# Designing a nanobody against a cyanobacterial C-type lectin domain-containing protein

The target is a C-type lectin domain-containing protein from Cyanophyceae, possibly a single domain of it. The site spans several strands, neighboring loops and part of a helix.

Target sequence: MIILSLSEVQITNFSTPWGAEKGICYLGKTFLPINVHANHQEAIAACRRDLDLGMLSIILDDGDRITLCWYFSESFD

Starting nanobody (VHH, 123 residues): QVQLVESGGALVQPGGSLRLSCAASGFISRIRAMRWYRQAPGKEREWVAGIEVADGSTSYEDSVKGRFTISRDDARNTVYLQMNSLKPEDTAVYYCAAIVPTRYNPLAVVMYWGQGTQVTVSS

The target offers hydrophobic side chains such as Trp18, Leu32, Met55, Trp70 and Phe72, alongside charged ones such as Glu21 and Arg49. Numbering runs sequentially along each chain, without an antibody scheme. All structures and binding effects here come from calculation rather than experiment. Each variant is made from, and compared with, the best design so far, called the incumbent.

## R35D

Problem: What happens when the binder's CDR1 Arg35 becomes aspartate?

Solution: R35D is predicted to be strongly deleterious. Arg35 hydrogen-bonds to the backbone of target Pro33, whereas the variant cannot be placed reliably on the target. Aspartate is shorter, cannot donate that bond and may be repelled by target Glu21. The starting design remains the incumbent.

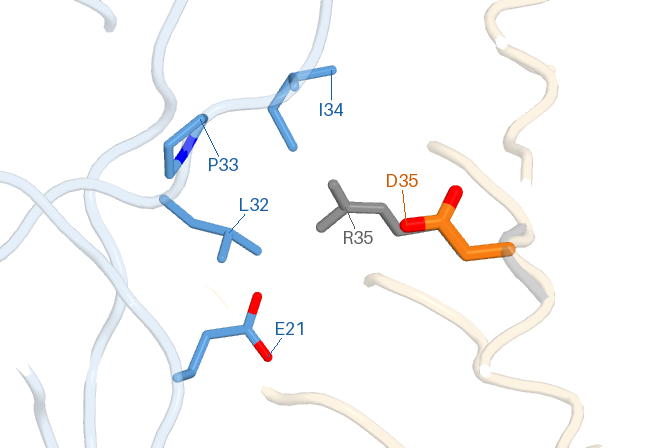
R35D laid onto the earlier design's pose, with the old side chain gray, the new one orange, and target Glu21, Leu32, Pro33 and Ile34 blue. In every panel, a dashed line is a polar contact in that particular model; a bond that most other predictions lack is treated as absent in the text.

## A54E

Problem: How does glutamate compare with alanine at CDR2 position 54?

Solution: A54E is predicted to be neutral. Ala54 rests against target Arg49. Glutamate also reaches target Leu53, and binder Asp55 gains packing against Arg49. Yet the new acid forms no salt bridge, a reminder that neighboring opposite charges need not pair. Alanine stays.

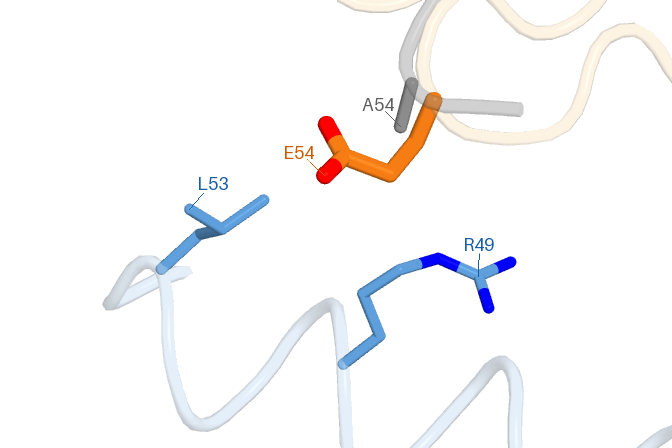
A54E beside target Arg49 and Leu53.

## M111W

Problem: What follows from replacing CDR3 Met111 with tryptophan?

Solution: M111W is heavily disfavored by the calculation and is dropped. Methionine lies against target Leu32 and Phe72; with tryptophan, no dependable binding arrangement emerges. A flexible chain probably fits this hydrophobic space in a way that a broad, rigid ring cannot.

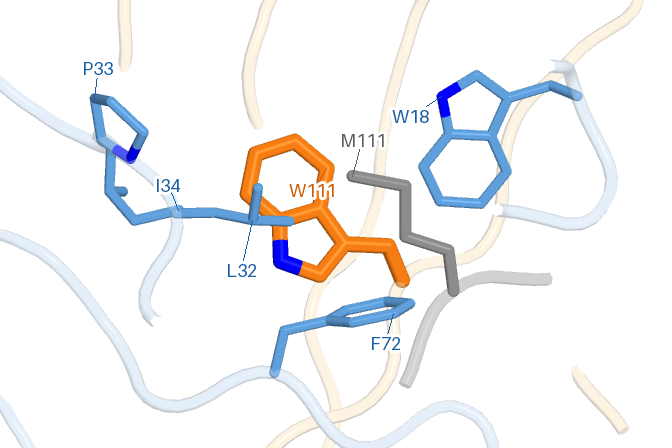
M111W with target Trp18, Leu32 and Phe72.

## L107A

Problem: What does trimming CDR3 Leu107 to alanine do?

Solution: L107A is computed to be favorable. Leucine touches target Leu56 and shares a backbone hydrogen bond with it. Alanine gives up the packing, keeps the bond and adds another to the backbone of target Gly54. Elsewhere, binder Glu52 gains a hydrogen bond to target Asn35. These new bonds may explain the gain in this setting, and the variant becomes the incumbent.

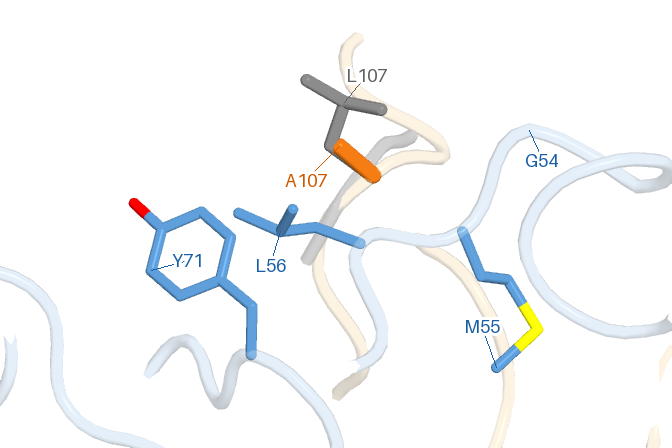
L107A alongside target Gly54, Met55, Leu56 and Tyr71.

## R30Y

Problem: Does it matter whether CDR1 position 30 holds arginine or tyrosine?

Solution: R30Y leaves predicted binding about the same. Neither residue holds a lasting contact with the target. Binder Ile99 gains packing against target Phe72, while binder Met111 loses it against target Leu32, changes that may offset each other. Arg30 is retained.

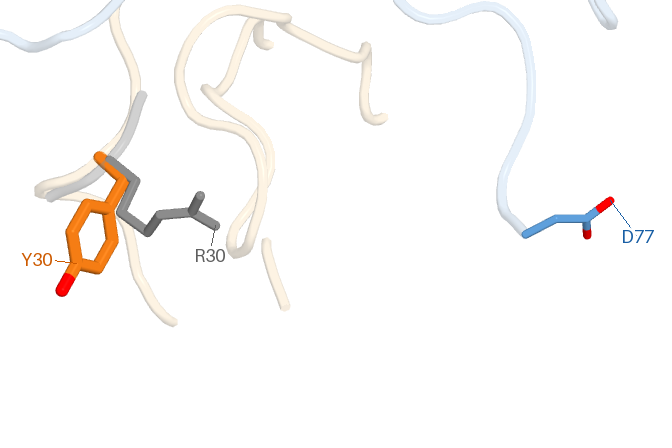
R30Y shown with target Asp77.

## V110I

Problem: How does lengthening CDR3 Val110 to isoleucine play out?

Solution: V110I is computed to be neutral. Both side chains only graze target Phe72, Ser73, Ser75 and Asp77, so the extra carbon apparently finds little to cover. The incumbent keeps valine.

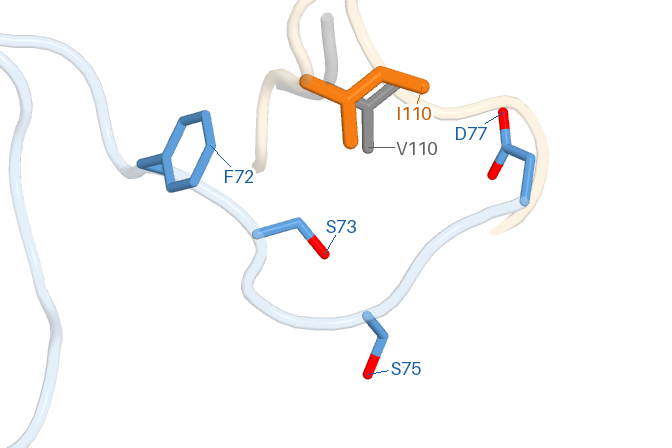
V110I near target Phe72, Ser73, Ser75 and Asp77.

## E52I

Problem: What if CDR2 Glu52 gives way to isoleucine?

Solution: E52I is predicted to be beneficial. Glutamate lies against target Ile34 and Asn35 and hydrogen-bonds to the latter, but it also sits near the negative charge of target Asp50. Isoleucine preserves the packing without the bond or the charge. Relief from repulsion, and from the cost of stripping water off an acid, plausibly outweighs the lost bond. E52I joins L107A in the incumbent.

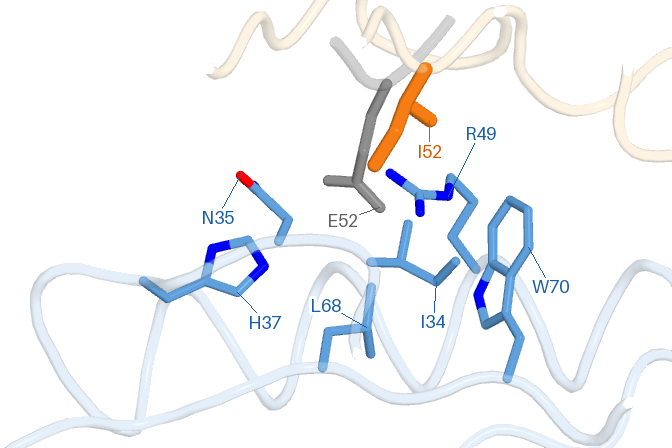
E52I among target Ile34, Asn35, Arg49 and Trp70.

## Y104D

Problem: What is the effect of exchanging CDR3 Tyr104 for aspartate?

Solution: Y104D is neither favored nor disfavored by the calculation. Neither side chain engages the target consistently in this design, which probably explains why so large a chemical change matters so little. Tyrosine stays.

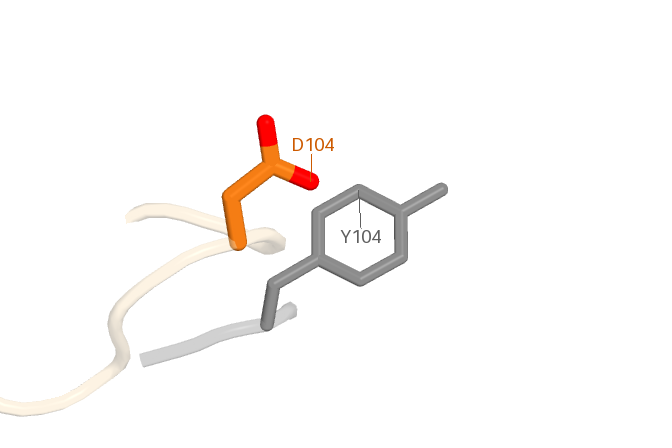
Y104D, with no target residue close enough to draw.

## T102Y

Problem: How does tyrosine fare in place of CDR3 Thr102?

Solution: T102Y is predicted to be neutral and is not kept. Threonine merely brushes target Ser73, while tyrosine lies across Ser73, Ser75 and Asp77. Binder Arg35 also gains contact with target Leu32, and binder Tyr112 hydrogen-bonds to Asp77. However, binder Pro101 leaves target Met55, and binder Ala107 loses its bond to target Gly54. The ring seems to trade some contacts for others.

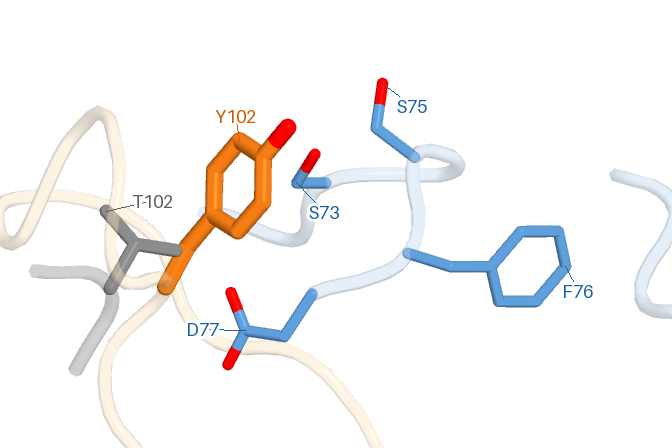
T102Y with target Ser73, Ser75, Phe76 and Asp77.

## A107L

Problem: With Ile52 in the binder, what does returning Ala107 to leucine do?

Solution: A107L is computed to make little difference. Leucine keeps the backbone bond to target Leu56 and loses the one to Gly54, but nestles against target Leu51, Gly54, Met55 and Leu56. Binder Arg32 reaches target Leu53, binder Asn105 hydrogen-bonds to target Ser73, and binder Val109 takes over from Pro101 against Met55.

Broader packing may now compensate for the missing bond, so alanine's earlier advantage appears to depend on context. Ala107 remains.

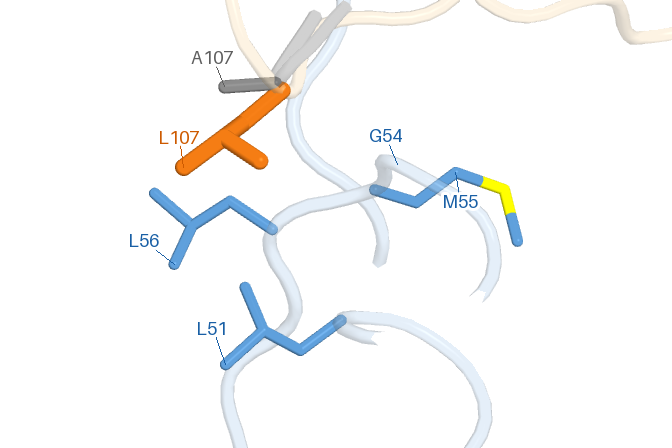
A107L beside target Leu51, Gly54, Met55 and Leu56.

## T102L

Problem: What does leucine do in place of binder Thr102?

Solution: The T102L variant is expected to be a stronger binder. Where threonine only skims target Ser73, leucine settles against target Phe76 and Asp77. Binder Tyr104 now meets Asp77 too, and binder Arg35 gains a salt bridge to target Glu21 and packing against Leu32.

Leucine's nonpolar surface suits the Phe76 ring and, unlike tyrosine, it costs no contacts elsewhere, which may account for the difference. The incumbent now carries L107A + E52I + T102L.

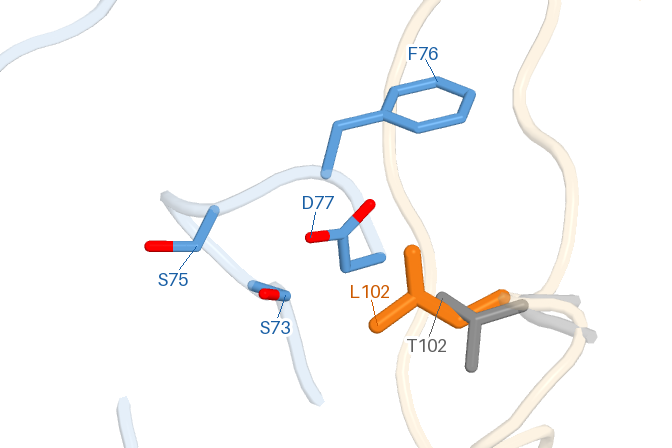
T102L near target Ser73, Ser75, Phe76 and Asp77.

## L102V

Problem: What happens when binder Leu102 is shortened to valine?

Solution: L102V is computed to be unfavorable. Leucine's packing against target Phe76 and Asp77 gives way to glancing contact with Ser73 and Asp77. Binder Arg35 loses its salt bridge, binder Tyr104 leaves Asp77, and binder Ala108 replaces Val110 against Ser73. Hydrophobic character without enough reach seems insufficient, and leucine stays.

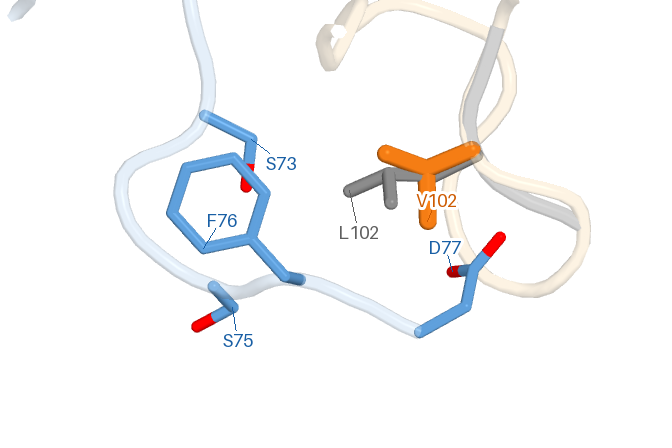
L102V alongside target Ser73, Ser75, Phe76 and Asp77.

## R35M

Problem: How does methionine, long but uncharged, compare with binder Arg35?

Solution: R35M is disfavored by the calculation. Arginine now pairs with target Glu21, leans on Leu32 and hydrogen-bonds to the Pro33 backbone. Methionine only packs against target Ile34. Binder Ile52 gains contact with target Trp70, and binder Ser57 bonds to target Asn35, but these apparently cannot replace arginine's interactions. The incumbent stands.

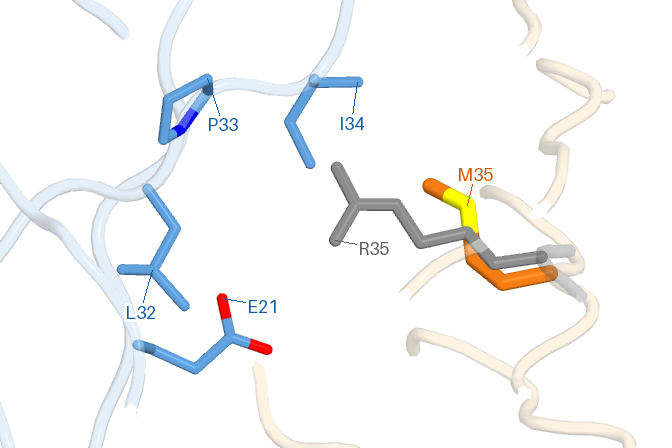
R35M with target Glu21, Leu32, Pro33 and Ile34.

## R32W

Problem: What comes of putting tryptophan in place of CDR1 Arg32?

Solution: The R32W variant is expected to be a much weaker binder and is set aside. Arginine lies against target Met55 and Trp70; tryptophan keeps both and adds Leu53. Meanwhile, binder Arg35 loses target Leu32, binder Pro101 loses Met55, and binder Ala107 loses its bond to target Gly54. The bulky ring may unsettle the surrounding interface, and any attraction between arginine's charge and the Trp70 ring would also vanish.

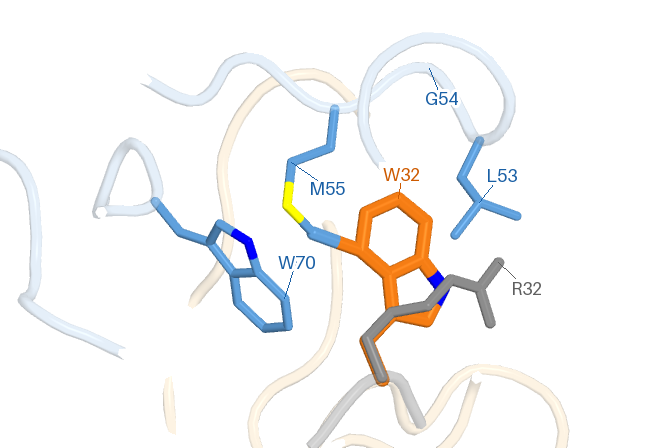
R32W among target Leu53, Gly54, Met55 and Trp70.

## R35K

Problem: What if binder Arg35 becomes lysine, which shares its charge?

Solution: R35K is predicted to be deleterious. Lysine keeps the hydrogen bond to the target's Pro33 backbone but loses the Glu21 salt bridge and the Leu32 packing. New hydrogen bonds from binder Ser57 and Ser59 to target Asn35, and a salt bridge from binder Asp62 to target Arg65, do not make up the difference. Arginine stays; its broad guanidinium group probably spans partners that lysine's amine cannot.

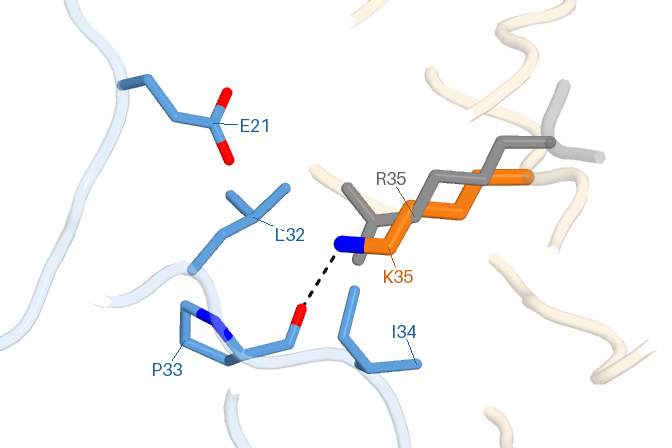
R35K beside target Glu21, Leu32, Pro33 and Ile34.

## L102A

Problem: How does the design respond to alanine in place of binder Leu102?

Solution: L102A is computed to be unfavorable. Leucine's contacts with target Phe76 and Asp77 disappear, and alanine finds no stable partner. Binder Tyr112 also leaves Phe76, while binder Pro101 and Ala107 lose target Met55 and Gly54, respectively. New polar links from binder Asp62 to target Arg65 and from Tyr112 to Asp77 seem not to compensate. As with valine, short reach is the likely cause, and Leu102 is retained.

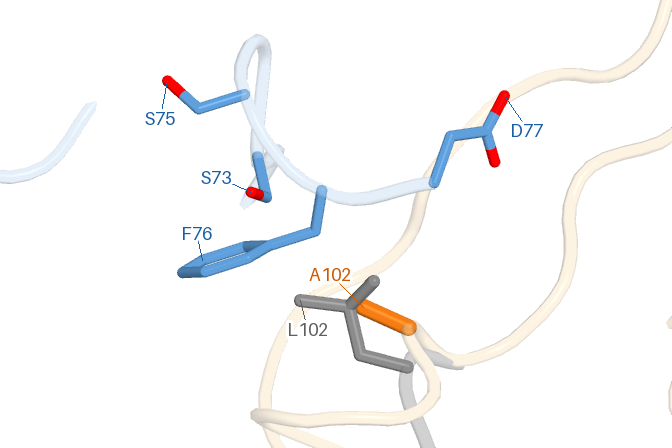
L102A with target Ser73, Ser75, Phe76 and Asp77.

## P101I

Problem: What does swapping CDR3 Pro101 for isoleucine do?

Solution: P101I is disfavored by the calculation. Both residues touch target Met55, and the variant even adds a salt bridge from binder Arg30 to target Asp77 and packing of binder Ile99 against target Leu32. The contacts do not explain the result, though proline's ring may help hold the loop in shape. Proline stays.

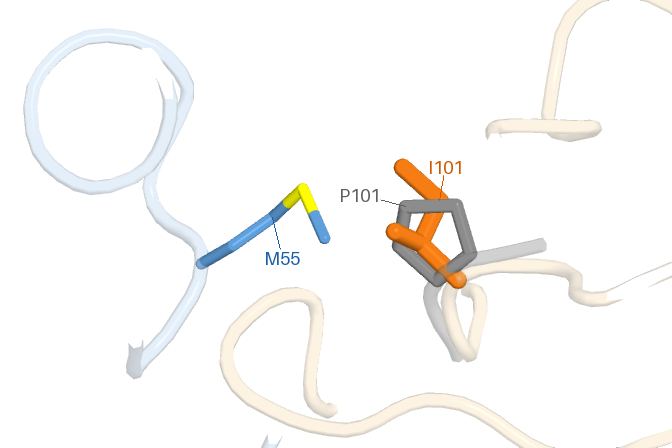
P101I next to target Met55.

## The resulting design and what this target wants

The best design overall is L107A + E52I + T102L, predicted to be a far better binder than the start, with a confidently modelled interface.

Final sequence: QVQLVESGGALVQPGGSLRLSCAASGFISRIRAMRWYRQAPGKEREWVAGIIVADGSTSYEDSVKGRFTISRDDARNTVYLQMNSLKPEDTAVYYCAAIVPLRYNPAAVVMYWGQGTQVTVSS

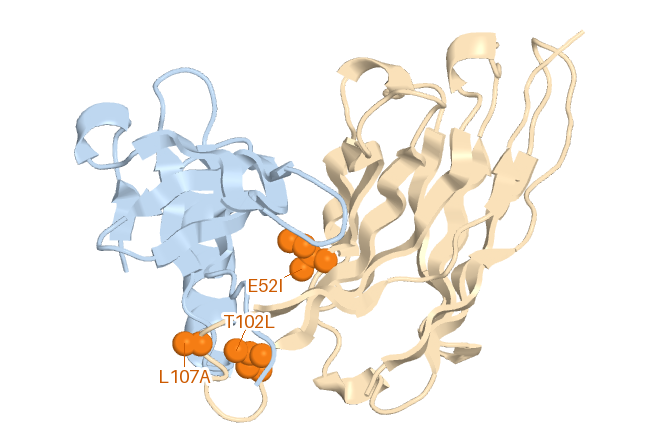
The whole final complex, with the target pale blue, the binder pale orange and the side chains that differ from the start as orange spheres.

In the model, CDR3 carries much of the interface. Binder Ala107 pairs backbone to backbone with target Gly54 and Leu56, and binder Val109 does so with target Tyr71 and Ser73. The binder's Ile99, Val109, Met111 and Tyr112, together with framework Arg45 and Trp113, cover much of the target's aromatic surface.

The predictions favor arginine at binder position 35, where it links target Glu21 and the Pro33 backbone. They prefer nonpolar isoleucine at 52 to an acid near target Asp50, and leucine at 102, long enough to reach target Phe76. They also favor keeping binder Arg32, Pro101 and Met111. Position 107 accepts alanine or leucine depending on context, and the edits tried at 30, 54, 104 and 110 change little.

The calculations argue against tryptophan at binder position 32 or 111, short side chains at 102, isoleucine at 101, and aspartate, methionine or even lysine at 35. Added contacts alone do not predict stronger binding, so each needs weighing against what the rest of the interface gives up.